The target was the potassium transporter TrkA from Actinomycetota, possibly a single domain of it.

Target sequence: MSEIEETVLPGVGVRHDFMSRGGRRVGVVSHASGRRDLLVYDTRDPDAVRASVELTVDEARTVADLLGGLTIIEHLGQVQQRIEGLAIEWLPLPESFQSTTIGDGEYRKRTGVSIVAIIRGHTTVPGPGPDEELEPGDVVVGVGSAESMERLRELLGI

Starting minibinder: SLLEEFRAMLLGGPGVPIREFSQEEYEELIKEIEEEIKKTDDPNMKKHYKGVLDLAKFLYENPYAQRYFFNN

A model of the two together, with the target as the first chain:
């Protein structure tokens, strides 16, 4: 695991940096506003920023999901076999399913199951937020106890 | 305890509250799980706590991952 260095930038925010295995330093500036700057440093001068990308809060969230979301779901599958009582299920929504958002469904609150991904055709939506719609034909990836999973199946019409 | 709370977030039913644990809370949680493993003679429960330990260490090393396990 690469060591992350933290540098306070007075009047701006906080910068976190690490050295990638490929030998290029990568950094993120976290502004008080919530804005993020993604930094790539020069390989010959580790104090020189070669590229900087300003990201809104939402864009930063998108990058985090692209870089890490699917890896987390893959590790979850490996962990499931070791934790007694934990169920991970791929739940195909029936064609009769009426589209709704995750937030309107209140699935965690009503069942105890976390929806950790949506599989839609060739696309996977990891870590879906409350505004994400569930549609007929989606495959919902749920995590929770076996008892909670049965509650979710009933709620979804499965 | 932190262990009881963590397991409730993973395996509990409707309405169980969720939150993210701090790095310090994960350090304490890991200690609690290691003590439970030492106390436990039942092979199935020992396997269970070892799995919980593995997940706790993963979330300790990858704190942003908590939002995928403990989302609204």
């Amino acid at each position: 695991m690469s060591e992350i260095e933290e540098t306070v930038l007075p009047g701006v925010g906080v910068r976190h940096d690490f050295m990638s295995r490929g030998g290029r330093r990568v950094g993120v500036v976290s502004h008080a506003s919530g804005r993020r700057d993604l930094l790539v440093y020069d390989t010959r001068d580790p104090d020189a920023v070669r590229a900087s990308v300003e990201l809104t809060v939402d864009e930063a969230r998108t990058v985090a999901d692209l870089l890490g979301g699917l890896t987390i779901i893959e590790h979850l599958g490996q962990v499931q076999q070791r934790i007694e009582g934990l169920a991970i299920e791929w739940l195909p929504l029936p064609e009769s399913f009426q589209s709704t958002t995750i937030g309107d469904g209140e699935y965690r609150k009503r069942t105890g199951v976390s929806i950790v991904a949506i599989i839609r055709g060739h696309t996977t939506v990891p870590g879906p937020g409350p505004d994400e719609e569930l549609e007929p034909g989606d495959v919902v990836v749920g995590v929770g106890s076996a008892e909670s999973m049965e509650r979710l199946r009933e709620l979804l019409g499965i | 305890s932190l262990l009881e709370e963590f397991r409730a977030m993973l395996l509990g039913g409707p309405g169980v509250p969720i939150r993210e644990f701090s790095q310090e809370e994960y350090e304490e949680l890991i200690k609690e799980i290691e003590e439970e493993i030492k106390k436990t003679d039942d092979p199935n429960m020992k396997k269970h706590y070892k799995g919980v330990l593995d997940l706790a260490k993963f979330l300790y090393e990858n704190p942003y991952a908590q939002r995928y396990f403990f989302n609204n």

All structures and outcomes here were predicted by a model, and none was tested experimentally.

Trial 1 changed the binder's leucine 11 to glutamine, glutamate 61 to methionine and tyrosine 68 to threonine. The variant came out behind the starting design in the prediction and was dropped. It could not be placed reliably on the target. Leu11, in helix 1, had rested on target Gly85 and Leu86, while Tyr68, in helix 4, had hydrogen-bonded to target Asp65 and covered a patch around Ile72. Either loss could have mattered, whereas Glu61 had made no consistent contact.

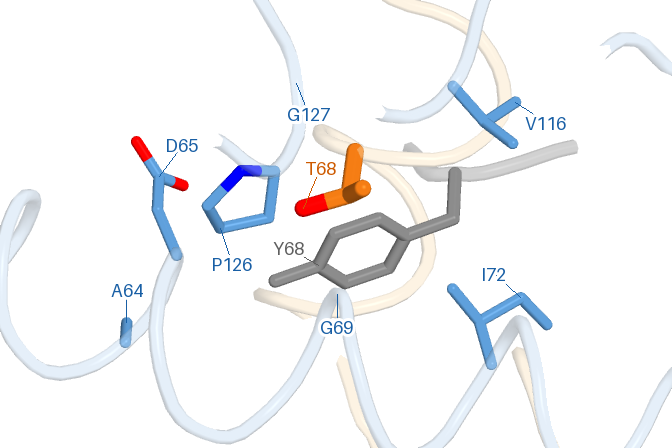
Tyrosine 68 to threonine near target Asp65 and Ile72, with the old side chain gray, the new one orange and target residues blue. The close-ups each come from a single predicted structure, whose polar contacts are dashed; some don't hold up in repeat predictions, and the text doesn't count them.

Trial 2 changed glycine 13 to asparagine, proline 14 to valine and phenylalanine 58 to leucine. Predicted affinity was lower, and the parent sequence stayed. No dependable binding geometry emerged. Pro14 had lain against target Arg110, Thr111 and Arg151, and Phe58 against target Ile72 and His75, so a reshaped loop or reduced packing from helix 3 may have been responsible.

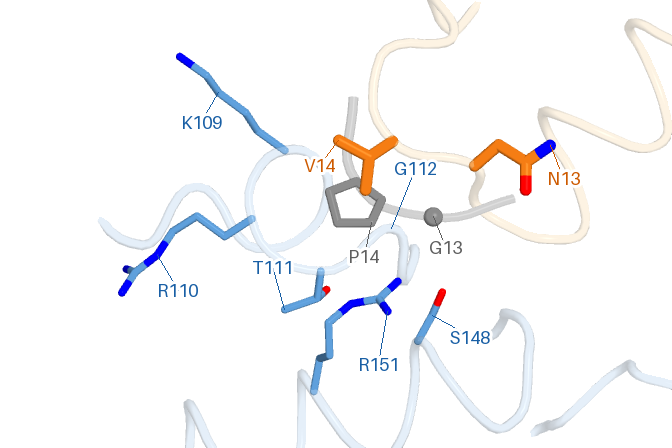
Proline 14 to valine and glycine 13 to asparagine, near target Arg110, Thr111 and Arg151.

Trial 3 changed methionine 9 to aspartate in helix 1. The prediction was essentially level, and the edit was not kept. Both residues hydrogen-bonded to target Arg108 through their backbone, which probably made the side chain unimportant.

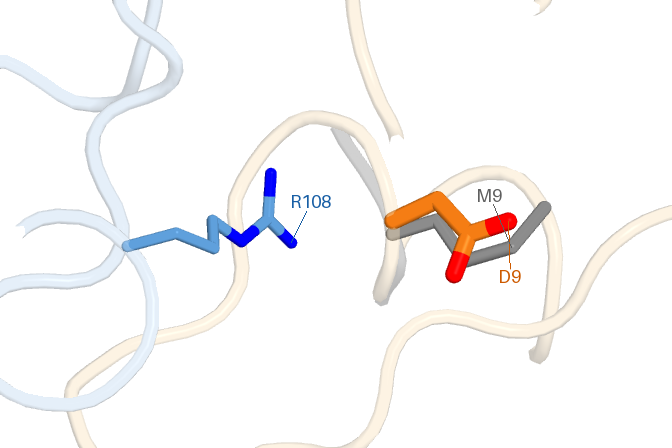
Methionine 9 to aspartate, beside target Arg108.

Trial 4 changed leucine 11 to asparagine, lysine 47 to tyrosine and arginine 67 to tryptophan. By the model, this variant was far less likely to bind, and it was discarded. Its position on the target was uncertain. The edits removed Arg67's salt bridge to target Asp65 and made the residue facing target Leu86 polar, both plausible costs.

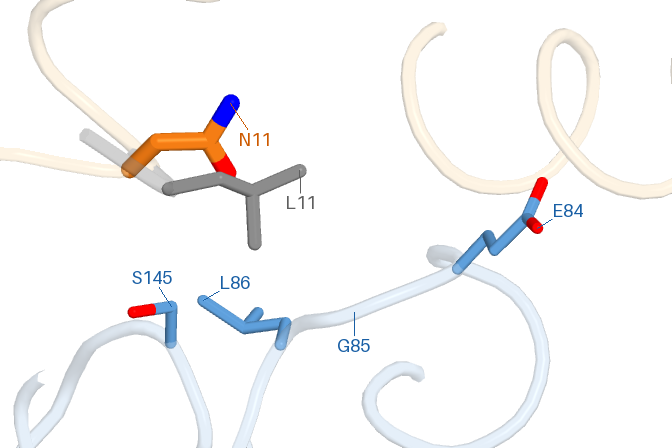
Leucine 11 to asparagine, near target Gly85 and Leu86.

Trial 5 changed lysine 50 to aspartate in helix 3. The variant was predicted to bind more tightly and became the parent sequence. Lys50 had no stable partner, whereas Asp50 grazed target Arg82. Swapping a positive charge for a negative one near that arginine probably helped, although binder Leu55 lost its packing on target Ile83.

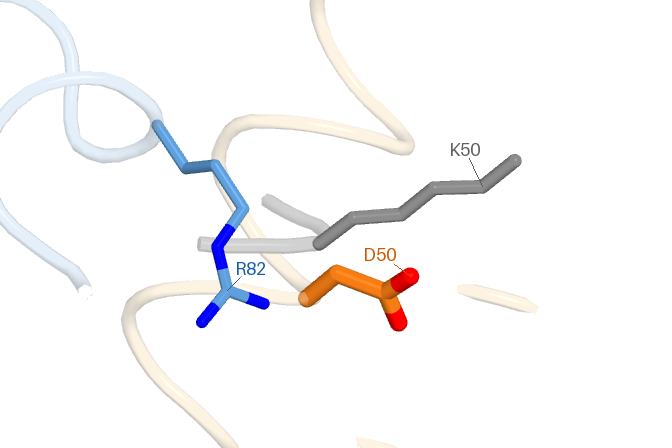
Lysine 50 to aspartate, beside target Arg82.

Trial 6 changed phenylalanine 58 to isoleucine. The modelled interface deteriorated, so Phe58 stayed. The ring had reached both target Ile72 and His75, but the shorter, branched isoleucine reached only His75. Binder Asp54 also lost its hydrogen bond to target His75 and its contact with Val79, suggesting that the ring helped seat this part of helix 3.

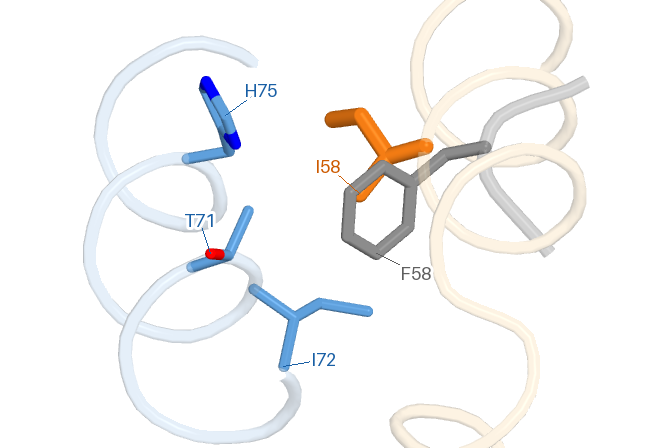
Phenylalanine 58 to isoleucine, near target Thr71, Ile72 and His75.

Trial 7 changed leucine 11, histidine 48 and valine 52, each to phenylalanine. The combination fell behind in the prediction and was set aside. All three rings packed on target Ile83, but His48's hydrogen bond to the target Glu84 backbone disappeared. That loss, or crowding around Ile83, may have outweighed the added hydrophobic contact.

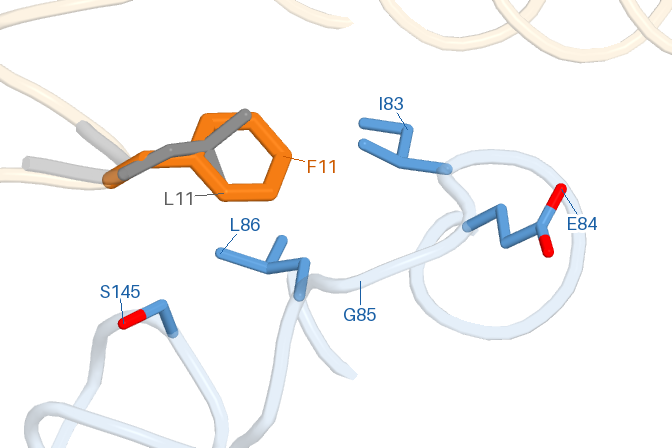
Leucine 11 to phenylalanine, near target Ile83, Leu86 and Ser145.

Trial 8 changed glycine 51 to tyrosine in helix 3. Predicted affinity was far lower, and Gly51 was retained. The model found no convincing placement. Glycine had skimmed target Val79, Arg82 and Ile83, so the helix probably passed too close there to admit a ring.

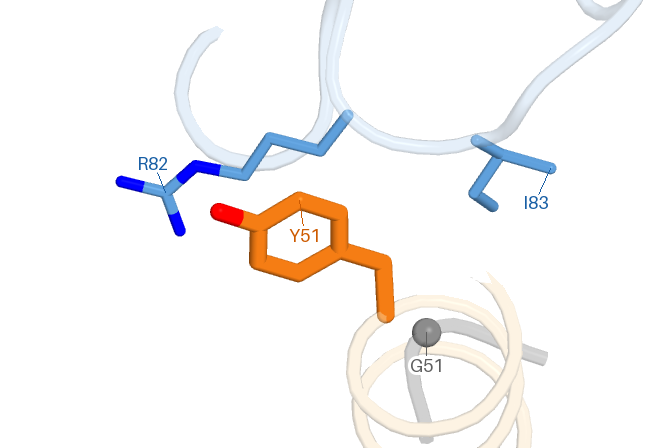
Glycine 51 to tyrosine, near target Arg82 and Ile83.

Trial 9 changed aspartate 54 to glutamine, phenylalanine 58 to isoleucine and phenylalanine 70 to leucine. Weaker binding was predicted, and none of the edits was kept. Neutral Gln54 still touched target Val79 but lacked aspartate's salt bridge to Arg82 and hydrogen bond to His75. Binder position 70 lost only a glancing contact. Ile58 reached target Ile72 this time, but had been unfavorable alone, so the blame could not be assigned to Gln54.

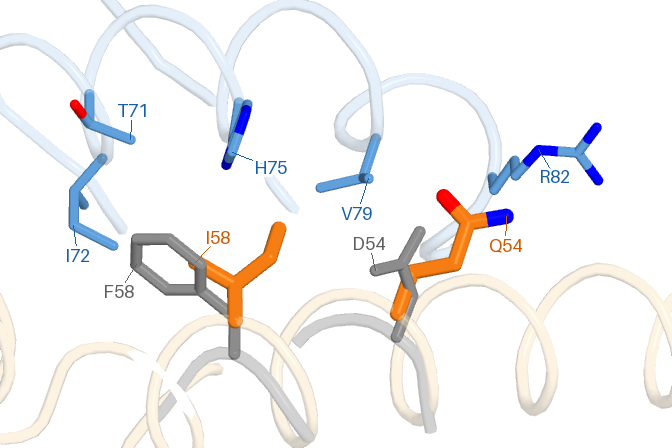
Aspartate 54 to glutamine and phenylalanine 58 to isoleucine, near target His75, Val79 and Arg82.

Trial 10 changed glycine 51 to tryptophan. This variant came out far behind in the prediction and was dropped. As with tyrosine, no reliable complex formed in the model, supporting the inference that bulky side chains did not fit against target Val79, Arg82 and Ile83.

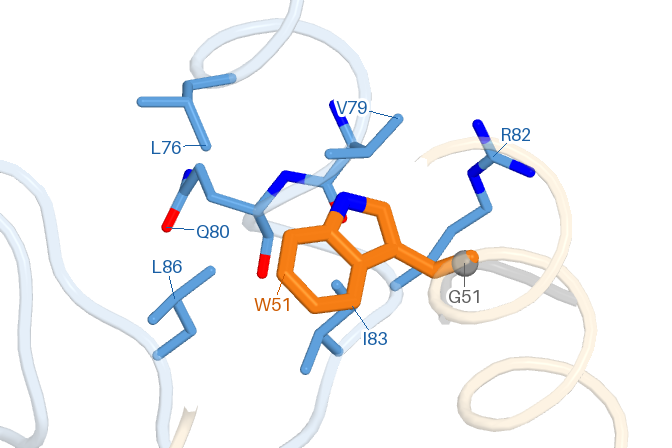
Glycine 51 to tryptophan, laid onto the parent sequence's pose near target Val79, Arg82 and Ile83.

Trial 11 changed tyrosine 68 to tryptophan. Predicted affinity was about the same, and the parent sequence stood. The larger ring kept tyrosine's packing on target Gly69, Ile72, Pro126 and Gly127 and added Asp65, Gly68 and Val116. The contacts did not explain why this wider coverage brought no gain.

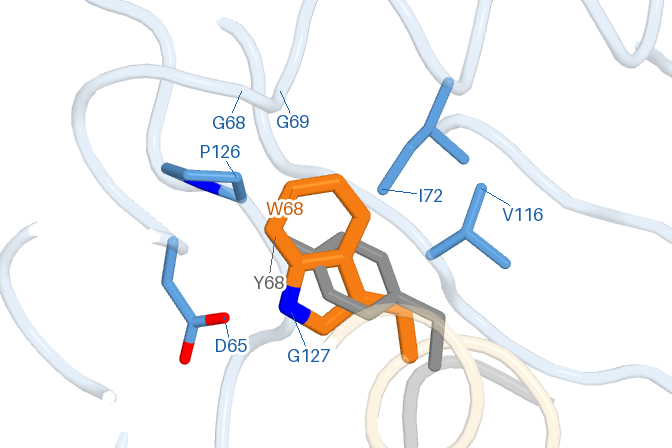
Tyrosine 68 to tryptophan, near target Asp65, Ile72, Val116 and Pro126.

Trial 12 changed asparagine 72 to glutamine at the binder's C-terminus. The modelled interface improved, and the edit was carried forward. Gln72 kept the hydrogen bond to the target Ile115 backbone and also packed on Ser114 and Ile115, plausibly through its extra methylene. Contacts shifted elsewhere too: binder Phe58 gained target Thr71, while binder Phe69 lost backbone hydrogen bonds to target Arg108 and Ser114.

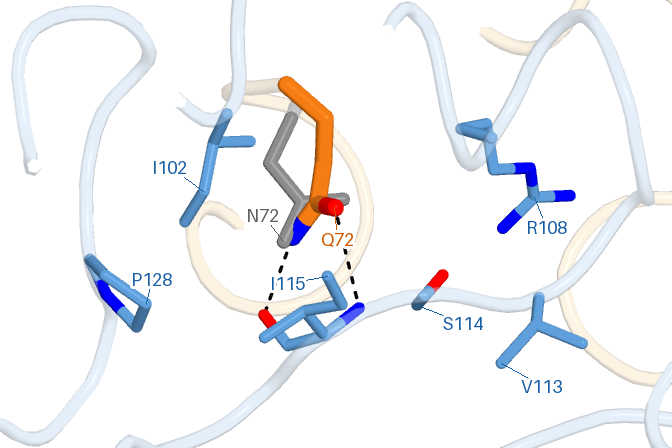
Asparagine 72 to glutamine, near target Ser114 and Ile115.

Trial 13 changed phenylalanine 58 to tyrosine, tyrosine 68 to isoleucine and phenylalanine 69 to leucine. The variant came out ahead in the prediction and became the parent sequence. Tyr58 kept the old ring's partners. Ile68 gave up tyrosine's hydrogen bonds but still packed on target Ile72, Val116 and Gly127. Leu69 held target Leu76, added Val143 and restored the backbone hydrogen bond to Ser114. Elsewhere, binder Leu10 gained target Ile83 and Leu86, while binder Gln72 lost its hydrogen bond. Smaller aliphatic side chains may have let helix 4 settle better, though no single edit could be credited.

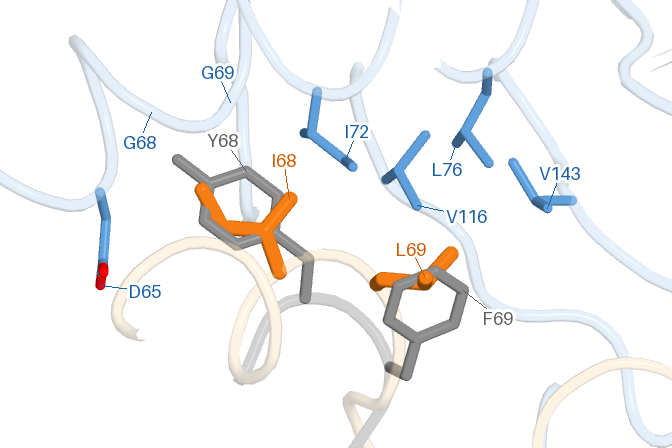
Tyrosine 68 to isoleucine and phenylalanine 69 to leucine, near target Ile72, Leu76, Val116 and Val143.

Trial 14 changed glycine 15 to asparagine, leucine 69 to phenylalanine and asparagine 71 to arginine. The model rated binding less likely, and the parent sequence stayed. Positions 15 and 69 kept their contacts, but Arg71, in the binder's tail, lost asparagine's hydrogen bond to the target Ile115 backbone. That was the most visible cost, although the other edits may have contributed.

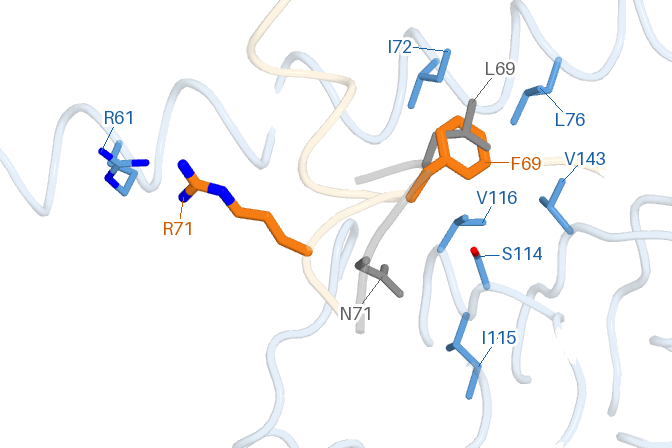
Leucine 69 to phenylalanine and asparagine 71 to arginine, near target Leu76, Ile115 and Val143.

Trial 15 changed leucine 69 to serine. The modelled interface deteriorated sharply, so Leu69 was retained. Serine only brushed target Ile72 and Val116, losing the packing on Leu76 and Val143 and the backbone hydrogen bond to Ser114. A small polar side chain probably left this hydrophobic site unfilled.

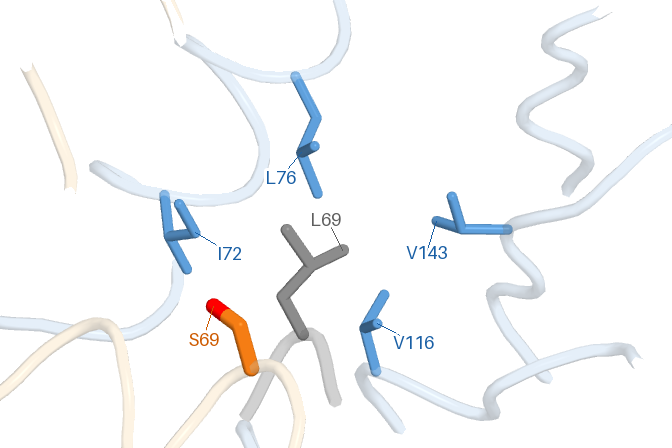
Leucine 69 to serine, near target Ile72, Leu76, Val116 and Val143.

Trial 16 changed leucine 11 to phenylalanine, glycine 12 to glutamine and aspartate 50 to alanine. The variant was predicted to bind much more weakly and was discarded. Gln12 lost glycine's backbone hydrogen bond to target Ser148, and Ala50 lost the salt bridge that Asp50 had by then formed with target Arg82. Phe11 touched more of the target, but binder Leu10 came off target Ile83 and Leu86. These effects could not be separated.

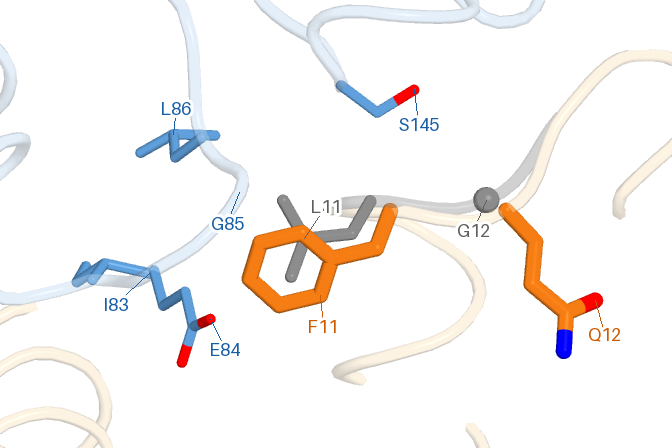
Leucine 11 to phenylalanine and glycine 12 to glutamine, near target Ile83, Gly85 and Leu86.

The best design came from trial 13, carrying Asp50, Tyr58, Ile68, Leu69 and Gln72. It finished far ahead of the start in the prediction, with a confidently modelled interface.

Final sequence: SLLEEFRAMLLGGPGVPIREFSQEEYEELIKEIEEEIKKTDDPNMKKHYDGVLDLAKYLYENPYAQRILFNQ

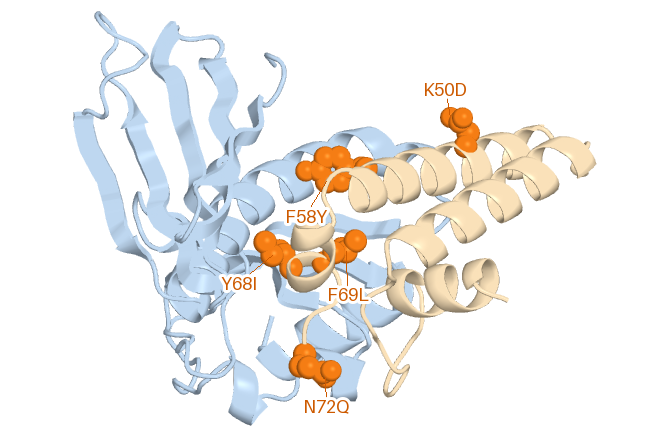
The final complex, with the target pale blue, the binder pale orange and side chains that differ from the start as orange spheres.

The predictions favored a hydrophobic side chain at binder position 69, against target Leu76 and Val143, with leucine far ahead of serine. Position 68 accepted either tyrosine or tryptophan and, alongside other edits, isoleucine. In helix 3, they favored an aromatic ring at 58 against target Ile72 and His75, aspartate at 50 and probably 54 near target Arg82, and glycine at 51.

Less certainly, because the evidence came from combined edits, they favored keeping binder Leu11 on target Leu86, the loop residues Gly12 and Pro14, and the hydrogen bonds from His48 and Asn71 to the target backbone. The clearest things to avoid were bulk at 51, a small polar residue at 69, isoleucine at 58 and lysine at 50. Larger rings that merely touched more of the target brought no predicted gain.